# Shaping a nanobody against a CARD domain-containing protein

The starting design is a 125-residue nanobody with no reliably predicted position on its target, a CARD domain-containing protein from Eupercaria. Every structure and binding outcome described here is computed rather than measured.

Target sequence: EQKTRGEYNFILDQRRLLFVAYEHFVDKHQSELIKRVSKVEPILDELLHQNVIQQESYDKIKTLPTAEEKMRELISGPLKSSGVQGKDIFYEILIENQPQLIQDLKTMDAEVSKS

Starting nanobody: AVQLQASGGGFVQPGGSLRLSCAASGFIPFLQSMGWFRQAPGKEREFVSAIVWSRDSTYYADSVKGRFTISRDNSKNTVYLQMNSLRAEDTATYYCAASDHFLLRPRRAAGYDYWGQGTQVTVSS

Predicted starting complex, target first:
């Protein structure tokens, strides 16, 4: 109930340190996301709405002919520049839009020991 | 593995109080939030309350505002739900959940990756 400012800041500092040490889920599974994400336009709509990507990127990506090309451009471009928070938002959108794919990838993480 | 242990449920009369606890164990060095959801028999799971300490924010379902208070232990691995003025409608299994990423929508279950087994709350005269 009562928290101290020092403890709150300590938690945030540990998250930053651990994120530097950890590979983000989106980065770790980049190749699988590019290949397997199929309904890209609803994801782009939400990313634009949440200001993770800008209109210019949204318009450019929508013109690409395949889901694979759209996802590759999204991940390698505007999503990469959006930082950890943008990737976290993208992750939450993926959970809502393609929950089975995300579950499959998380199962692979639990079974694989190689980084 | 990460485990969440919900406790503190029980049998209570209308108007009474209970305090639920959710303790995280295992390695979760930067949990950002914990939430409570509940499910009554024959109903869908619904949001109750959440605390997001990376944003210093608390959230409540409209049905529990003013009666329930969510708080967090300074040791950082335990969250409490103080439930006052309990009603028959609060009868449910209460589940705690946690997230280690930025939560865009703390009221939605989909954003929580870790779930406890639940604790039963029964409000009956």
């Amino acid at each position: 109930e009562q928290k101290t400012r020092g403890e709150y800041n300590f938690i945030l500092d540990q998250r930053r340190l651990l994120f530097v040490a950890y590979e983000h889920f989106v980065d770790k599974h980049q190749s699988e996301l590019i290949k397997r994400v199929s309904k890209v336009e609803p994801i782009l709509d939400e990313l634009l709405h949440q200001n993770v990507i800008q209109q210019e990127s949204y318009d450019k990506i929508k013109t690409l002919p395949t889901a694979e090309e759209k996802m590759r451009e999204l991940i390698s471009g505007p999503l990469k520049s959006s930082g950890v928070q943008g990737k976290d938002i993208f992750y939450e959108i993926l959970i809502e839009n393609q929950p089975q794919l995300i579950q499959d990838l998380k199962t692979m993480d639990a079974e694989v020991s190689k980084s | 593995a990460v485990q969440l242990q919900a406790s503190g449920g029980g049998f209570v009369q209308p108007g009474g109080s209970l305090r639920l606890s959710c303790a995280a164990s295992g390695f979760i060095p930067f949990l950002q939030s914990m939430g409570w959801f509940r499910q009554a028999p024959g109903k869908e799971r619904e949001f109750v309350s959440a605390i997001v300490w990376s944003r210093d924010s608390t959230y409540y379902a409209d049905s529990v505002k003013g009666r329930f208070t969510i708080s967090r232990d300074n040791s950082k691995n335990t969250v409490y739900l103080q439930m006052n003025s309990l009603r028959a409608e609060d009868t449910a299994t209460y589940y705690c959940a946690a997230s280690d990423h930025f939560l865009l929508r703390p009221r939605r279950a989909a954003g929580y990756d870790y779930w406890g087994q639940g604790t039963q709350v029964t409000v009956s005269s």

Residues are numbered sequentially along each chain, not by an antibody scheme. Each step edits the best design so far.

## The CDR2 loop

Step 1, R55->G, is predicted to make essentially no difference. The binder lacks a dependable placement with either residue, so there are no contacts to compare, and R55 stays.

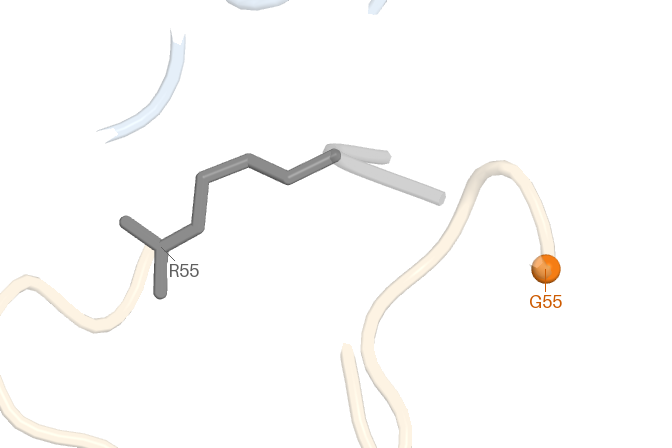
R55->G, with no target residue near enough to draw; close-ups show old side chains in gray, new ones in orange and target residues in blue. Dashes in these pictures mark polar contacts in a single prediction; a bond that most other predictions lack is treated as absent in the text.

## CDR3 and the target helices

Step 2 pairs A110->L with G111->A and greatly outperforms the starting design in silico. The binder now adopts a defined pose. Its L110 lies against target I95, P99, I102 and Q103 and forms a backbone hydrogen bond to target K106, while its A111 only grazes target Y91, I95 and K106. Leucine plausibly anchors the loop on this largely nonpolar patch, but alanine may also help by restricting the backbone, so the credit cannot be divided. Both edits are carried forward.

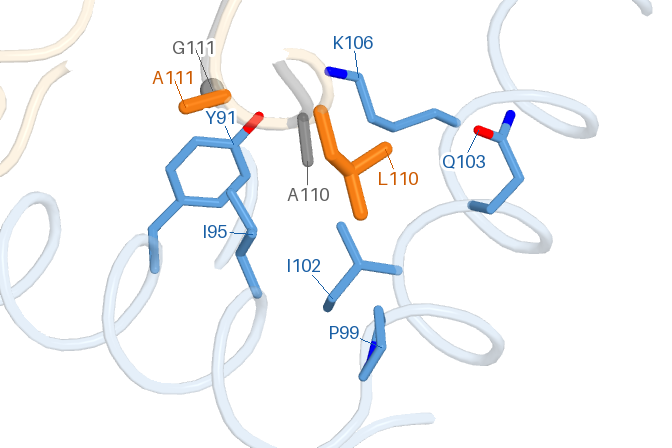
A110->L and G111->A beside target Y91, I95, P99, I102, Q103 and K106.

Step 3, L110->Q, is expected to reduce affinity. Where leucine fills the patch around target I95 and I102, glutamine merely brushes target I95 and E96. The binder shifts, gaining a salt bridge from its R105 to target E96 but losing the backbone hydrogen bond from its D100 to target R15. A polar amide seems a poor substitute for hydrocarbon here, and L110 remains.

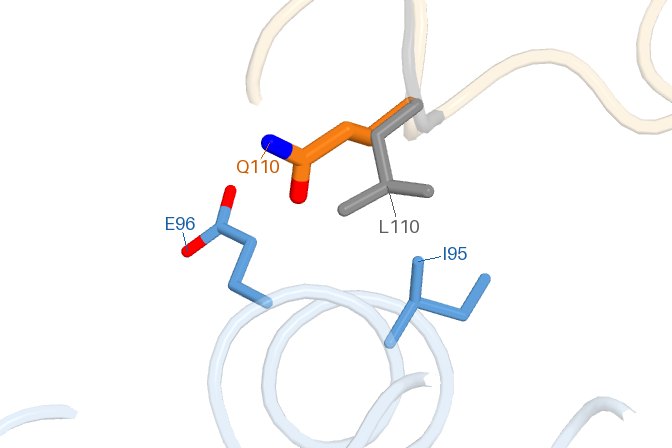
L110->Q with target I95 and E96.

With H101->V in step 4, predicted affinity increases. Histidine rests against target H24, D88 and Y91; valine keeps D88 and Y91 but leaves H24. The pose adjusts so that binder Q32 hydrogen-bonds to target D13 and meets target R15, while binder L104 and R108 lose their packing against target Q50 and E96, respectively. The compact, nonpolar valine may let the binder settle more favorably. V101 joins the best design so far.

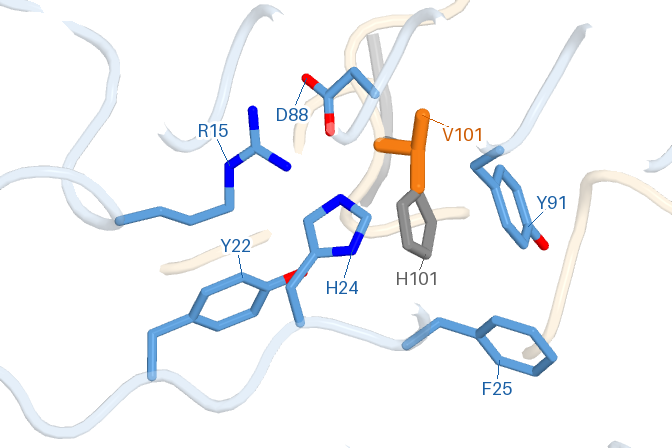
H101->V among target R15, Y22, H24, F25, D88 and Y91.

Step 5 combines R55->D in CDR2 with L104->G in CDR3 and is predicted to destabilize the complex severely. Beforehand, binder R55 touches target E7, and binder L104 packs against target I89 and bonds through its backbone to target E92. Afterward, no reliable pose remains. An acid near a glutamate, lost leucine packing or a looser loop could each contribute. Neither edit is kept.

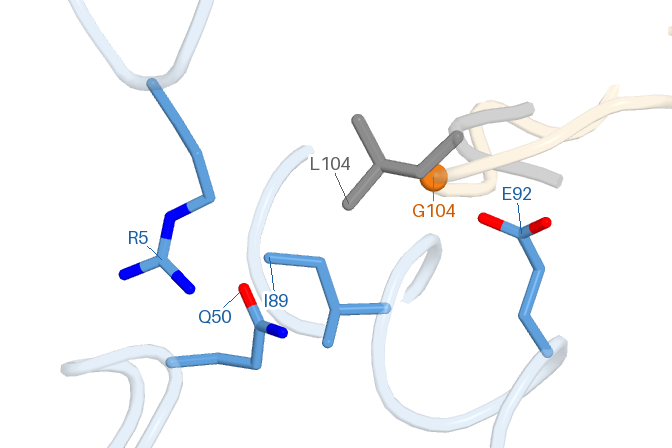
L104->G with target R5, Q50, I89 and E92.

In step 6, V101->T underperforms by a wide margin in silico. Threonine has nearly the shape of valine and touches the same target residues, D88 and Y91, so the contacts do not explain the loss. One possibility is that its hydroxyl gives up water without finding a good partner. V101 is retained.

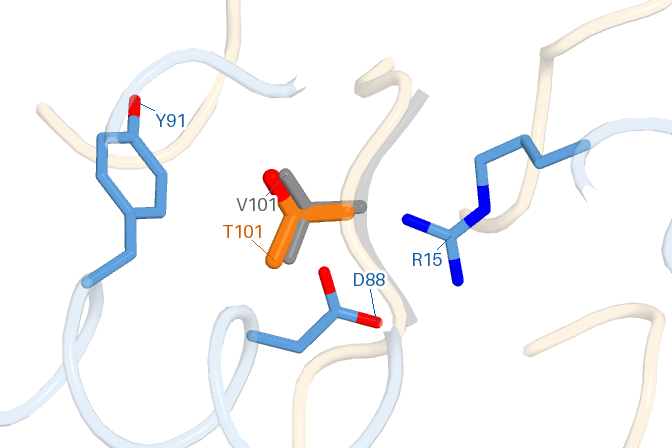
V101->T beside target R15, D88 and Y91.

## Loops facing the target's N-terminal region

Step 7, D100->G, is predicted to be harmful. The binder's aspartate lies against target Y22 and makes a backbone hydrogen bond to target R15, whereas glycine holds no lasting contact. As the pose moves, binder F30 loses target Q14 and R15, and binder Q32 loses its bond to target D13. D100, which stays, may therefore help position CDR1 as well as its own CDR3.

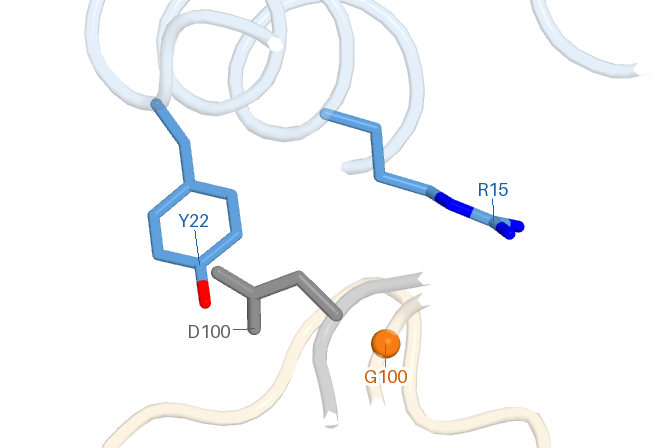
D100->G with target R15 and Y22.

Step 8 introduces F30->I and S54->T, leaving predicted affinity about the same. Binder F30 spans target Q14, R15, V20, A21 and Y22, but isoleucine reaches only Y22. Binder T54 preserves serine's backbone-to-backbone bond with target N9 and adds packing against target L12 and D13. Binder F27 also picks up target L18 and A21. Gains may offset losses, and neither edit is adopted.

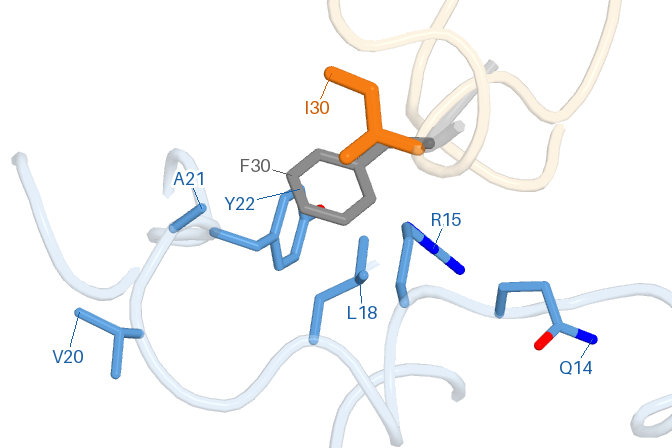
F30->I with target Q14, R15, L18, V20, A21 and Y22.

Step 9 returns to R55->G, which is now expected to reduce affinity sharply. Arginine's contact with target E7 disappears, along with any dependable pose. Its long, positive side chain may suit that acidic neighbor, or glycine may loosen CDR2. The same edit is probably neutral in step 1 because there is no defined interface to disrupt. R55 is kept.

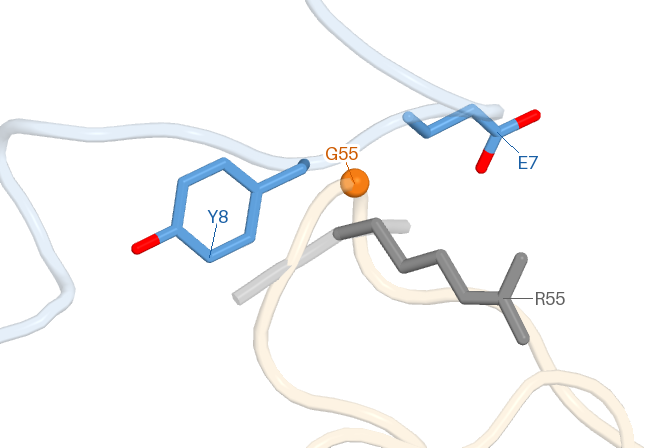
R55->G near target E7 and Y8.

Predicted affinity decreases in step 10, with F30->G. The ring's broad contact with the target shrinks to a light touch on Q14 and R15. The binder shifts, and its L104 and R108 regain target Q50 and E96, but its Q32 loses target D13 and R15 and its D100 loses target Y22. Side-chain bulk appears to support this side of the interface, and F30 stays.

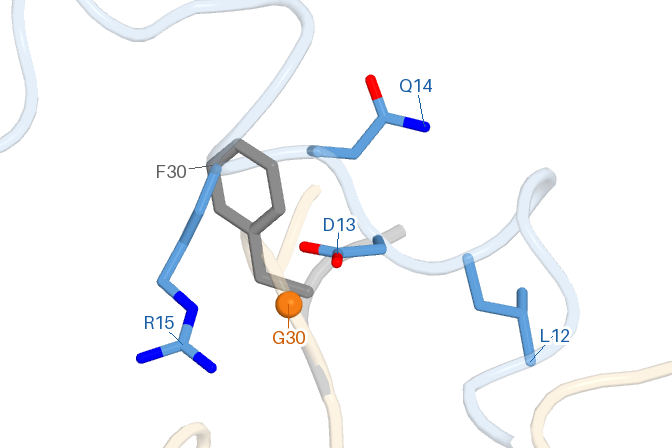
F30->G beside target L12, D13, Q14 and R15.

## Around target D88 and R15

Step 11, F102->D, is predicted to stabilize the complex. Phenylalanine packs against target Y8 and D88 and forms a backbone hydrogen bond to D88. Aspartate keeps that bond, gives up the packing and brings its negative charge close to that of D88. These changes would ordinarily look unfavorable and do not explain the gain, although they suggest that the ring is dispensable. D102 is carried forward.

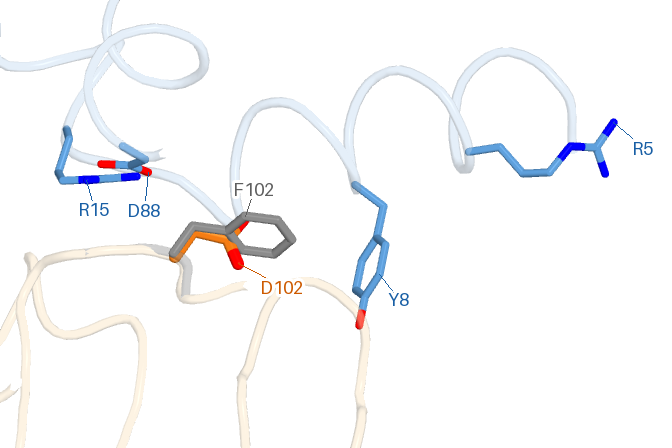
F102->D with target R5, Y8, R15 and D88.

Step 12, Q32->Y, is predicted to be very harmful. Glutamine rests against target R15; tyrosine instead meets target I11 and hydrogen-bonds to its backbone. In the altered pose, binder D100 gains packing against target R15, but binder F30 loses it, and both lose target Y22. The larger residue seems to make its contacts at its neighbors' expense, and Q32 remains.

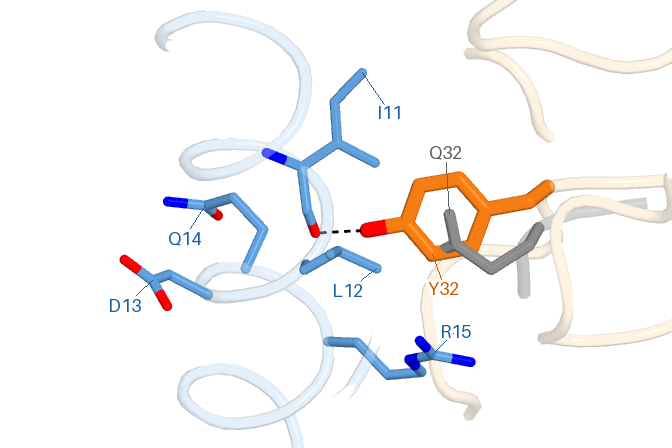
Q32->Y alongside target I11, L12, D13, Q14 and R15.

In step 13, F30->G is applied to the design containing D102 and greatly underperforms in silico. Packing against target Q14, R15 and Y22 gives way to a faint contact with R15. This agrees in direction with step 10 and again points to a need for side-chain surface. The edit is discarded.

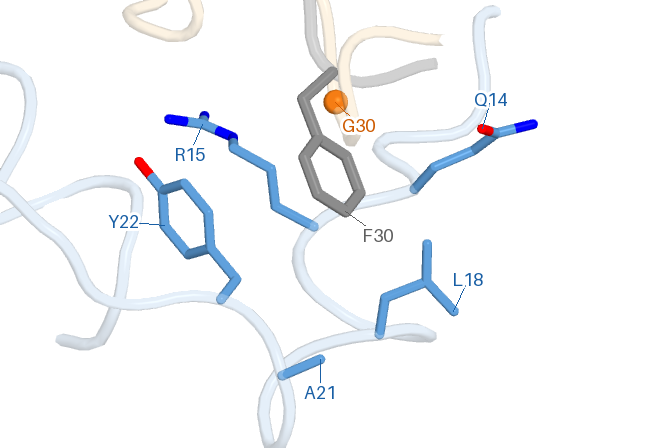
F30->G with target Q14, R15, L18, A21 and Y22.

## The helix bearing target Y91 and E92

Step 14, A111->W, is predicted to destabilize the complex strongly. In the best design so far, binder A111 makes a backbone hydrogen bond to target Y91; with tryptophan, the binder cannot be placed reliably. A backbone this close to the helix probably leaves little room for an indole ring. Alanine stays.

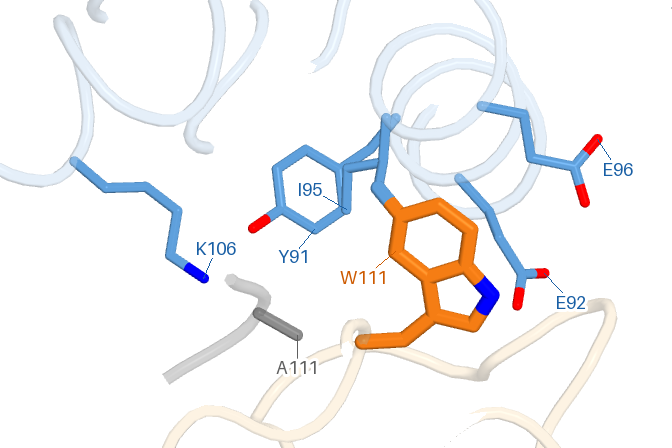
A111->W near target Y91, E92, I95, E96 and K106.

With R105->G in step 15, predicted affinity decreases steeply. Binder R105 hydrogen-bonds through its backbone to target E92, and the glycine variant has no settled pose. Glycine could in principle make the same bond, so the cause may be added flexibility or the loss of positive charge near an acidic surface. R105 is retained.

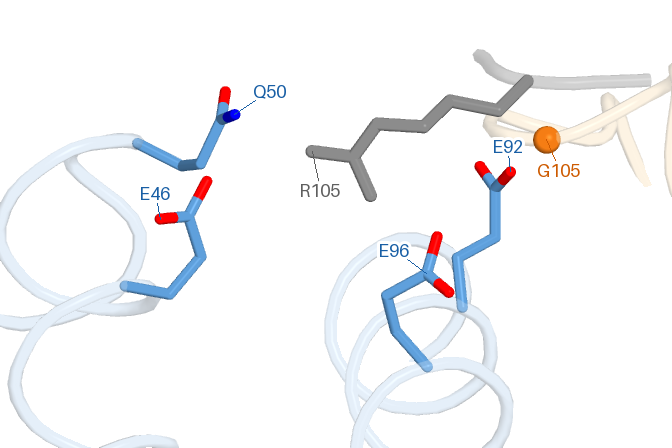
R105->G with target E46, Q50, E92 and E96.

## The patch around target Y22

Step 16, D100->T, is expected to reduce affinity. Threonine preserves the backbone bond to target R15 but not the packing against target Y22, and a shift in pose separates binder F30 from target R15. Glycine and threonine both forfeit Y22, suggesting that aspartate contributes more than its backbone. D100 stays.

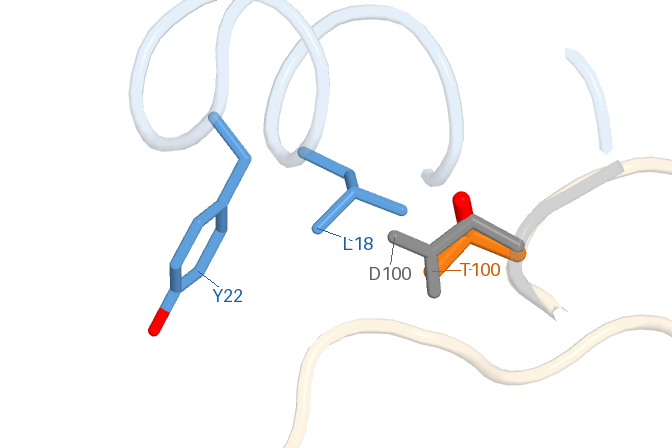
D100->T beside target L18 and Y22.

Step 17, F30->D, is predicted to be highly harmful. The ring that covers target Q14, R15 and Y22 is gone, and no trustworthy pose emerges. Although aspartate might seem a partner for target R15, a short, charged side chain apparently cannot replace broad nonpolar packing. F30 is kept.

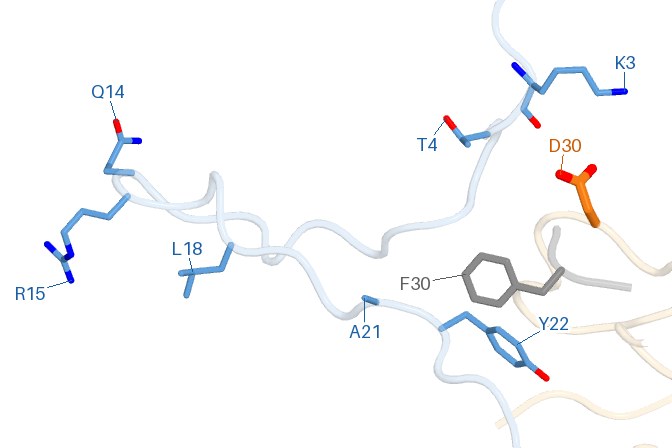
F30->D with target K3, T4, Q14, R15, L18, A21 and Y22.

Step 18 joins P29->E to F30->G and underperforms badly in silico. Binder position 29 trades a glancing contact with target Q14 for one with target L18, while binder G30 only skims target R15 and L18. F30->G alone is similarly costly in step 13, so the missing ring could account for the result, with no evident rescue by glutamate. Both edits are dropped.

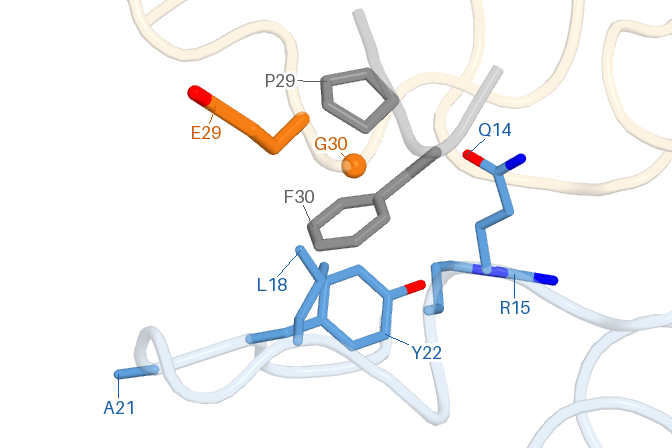
P29->E and F30->G near target Q14, R15, L18, A21 and Y22.

## CDR3 at target D88 and I95

Step 19 makes D102->Y and L110->W together, and predicted affinity decreases greatly. With no reliable pose, neither the backbone bond from binder D102 to target D88 nor the fit of binder L110 around target I95 has a clear counterpart. Tryptophan may be too large for leucine's patch, and tyrosine restores a ring like the one removed in step 11, but their effects cannot be separated. Neither is adopted.

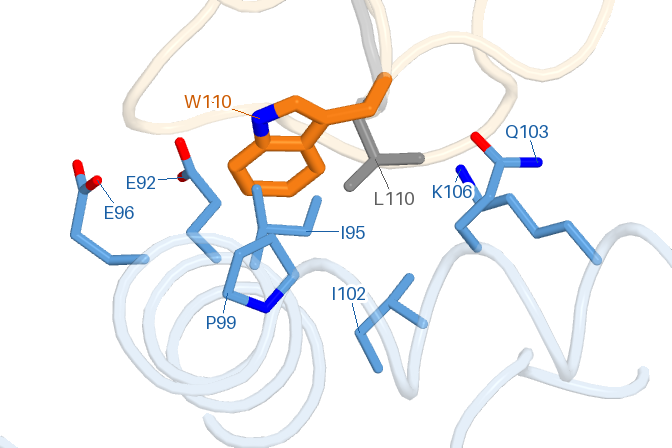
L110->W with target E92, I95, E96, P99, I102, Q103 and K106.

## The whole interface

The best design overall comes from step 11. It carries H101->V, F102->D, A110->L and G111->A, has a confidently predicted interface and far outperforms the starting design in silico.

Final nanobody: AVQLQASGGGFVQPGGSLRLSCAASGFIPFLQSMGWFRQAPGKEREFVSAIVWSRDSTYYADSVKGRFTISRDNSKNTVYLQMNSLRAEDTATYYCAASDVDLLRPRRALAYDYWGQGTQVTVSS

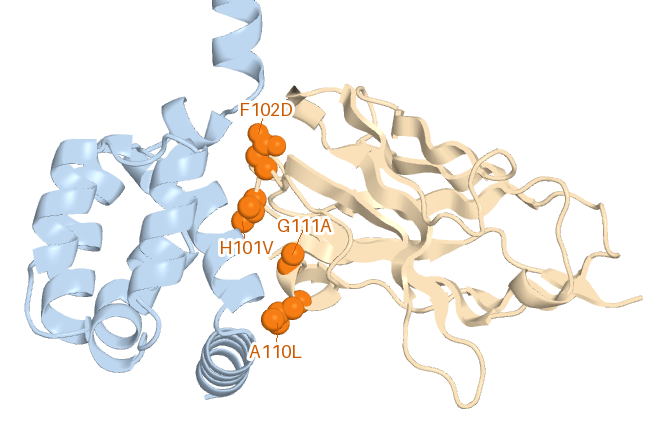
The final complex, with the target in pale blue, the binder in pale orange and side chains that differ from the start as orange spheres.

The predictions favor a binder whose CDR3 follows the target's helical surface from D88 to K106. They prefer leucine at binder position 110 against target I95, P99, I102 and Q103, a small alanine at 111, and nonpolar valine at 101 against target D88 and Y91. Aspartate is favored over phenylalanine at binder position 102, for unclear reasons. Backbone hydrogen bonds from binder D102, L104, R105 and A111 secure the loop, while binder R108 and D113 form salt bridges with target E96 and K106, respectively.

Around target R15 and Y22, the predictions favor aspartate at binder position 100, glutamine at 32 and a substantial hydrophobic residue at 30: phenylalanine, or isoleucine when accompanied by S54->T. Arginine is preferred at binder positions 55 and 105.

In the binder, the predictions argue against glycine at 30, 55, 100 or 105, polar replacements for F30, V101 or L110, and large aromatic rings at 32 or 111.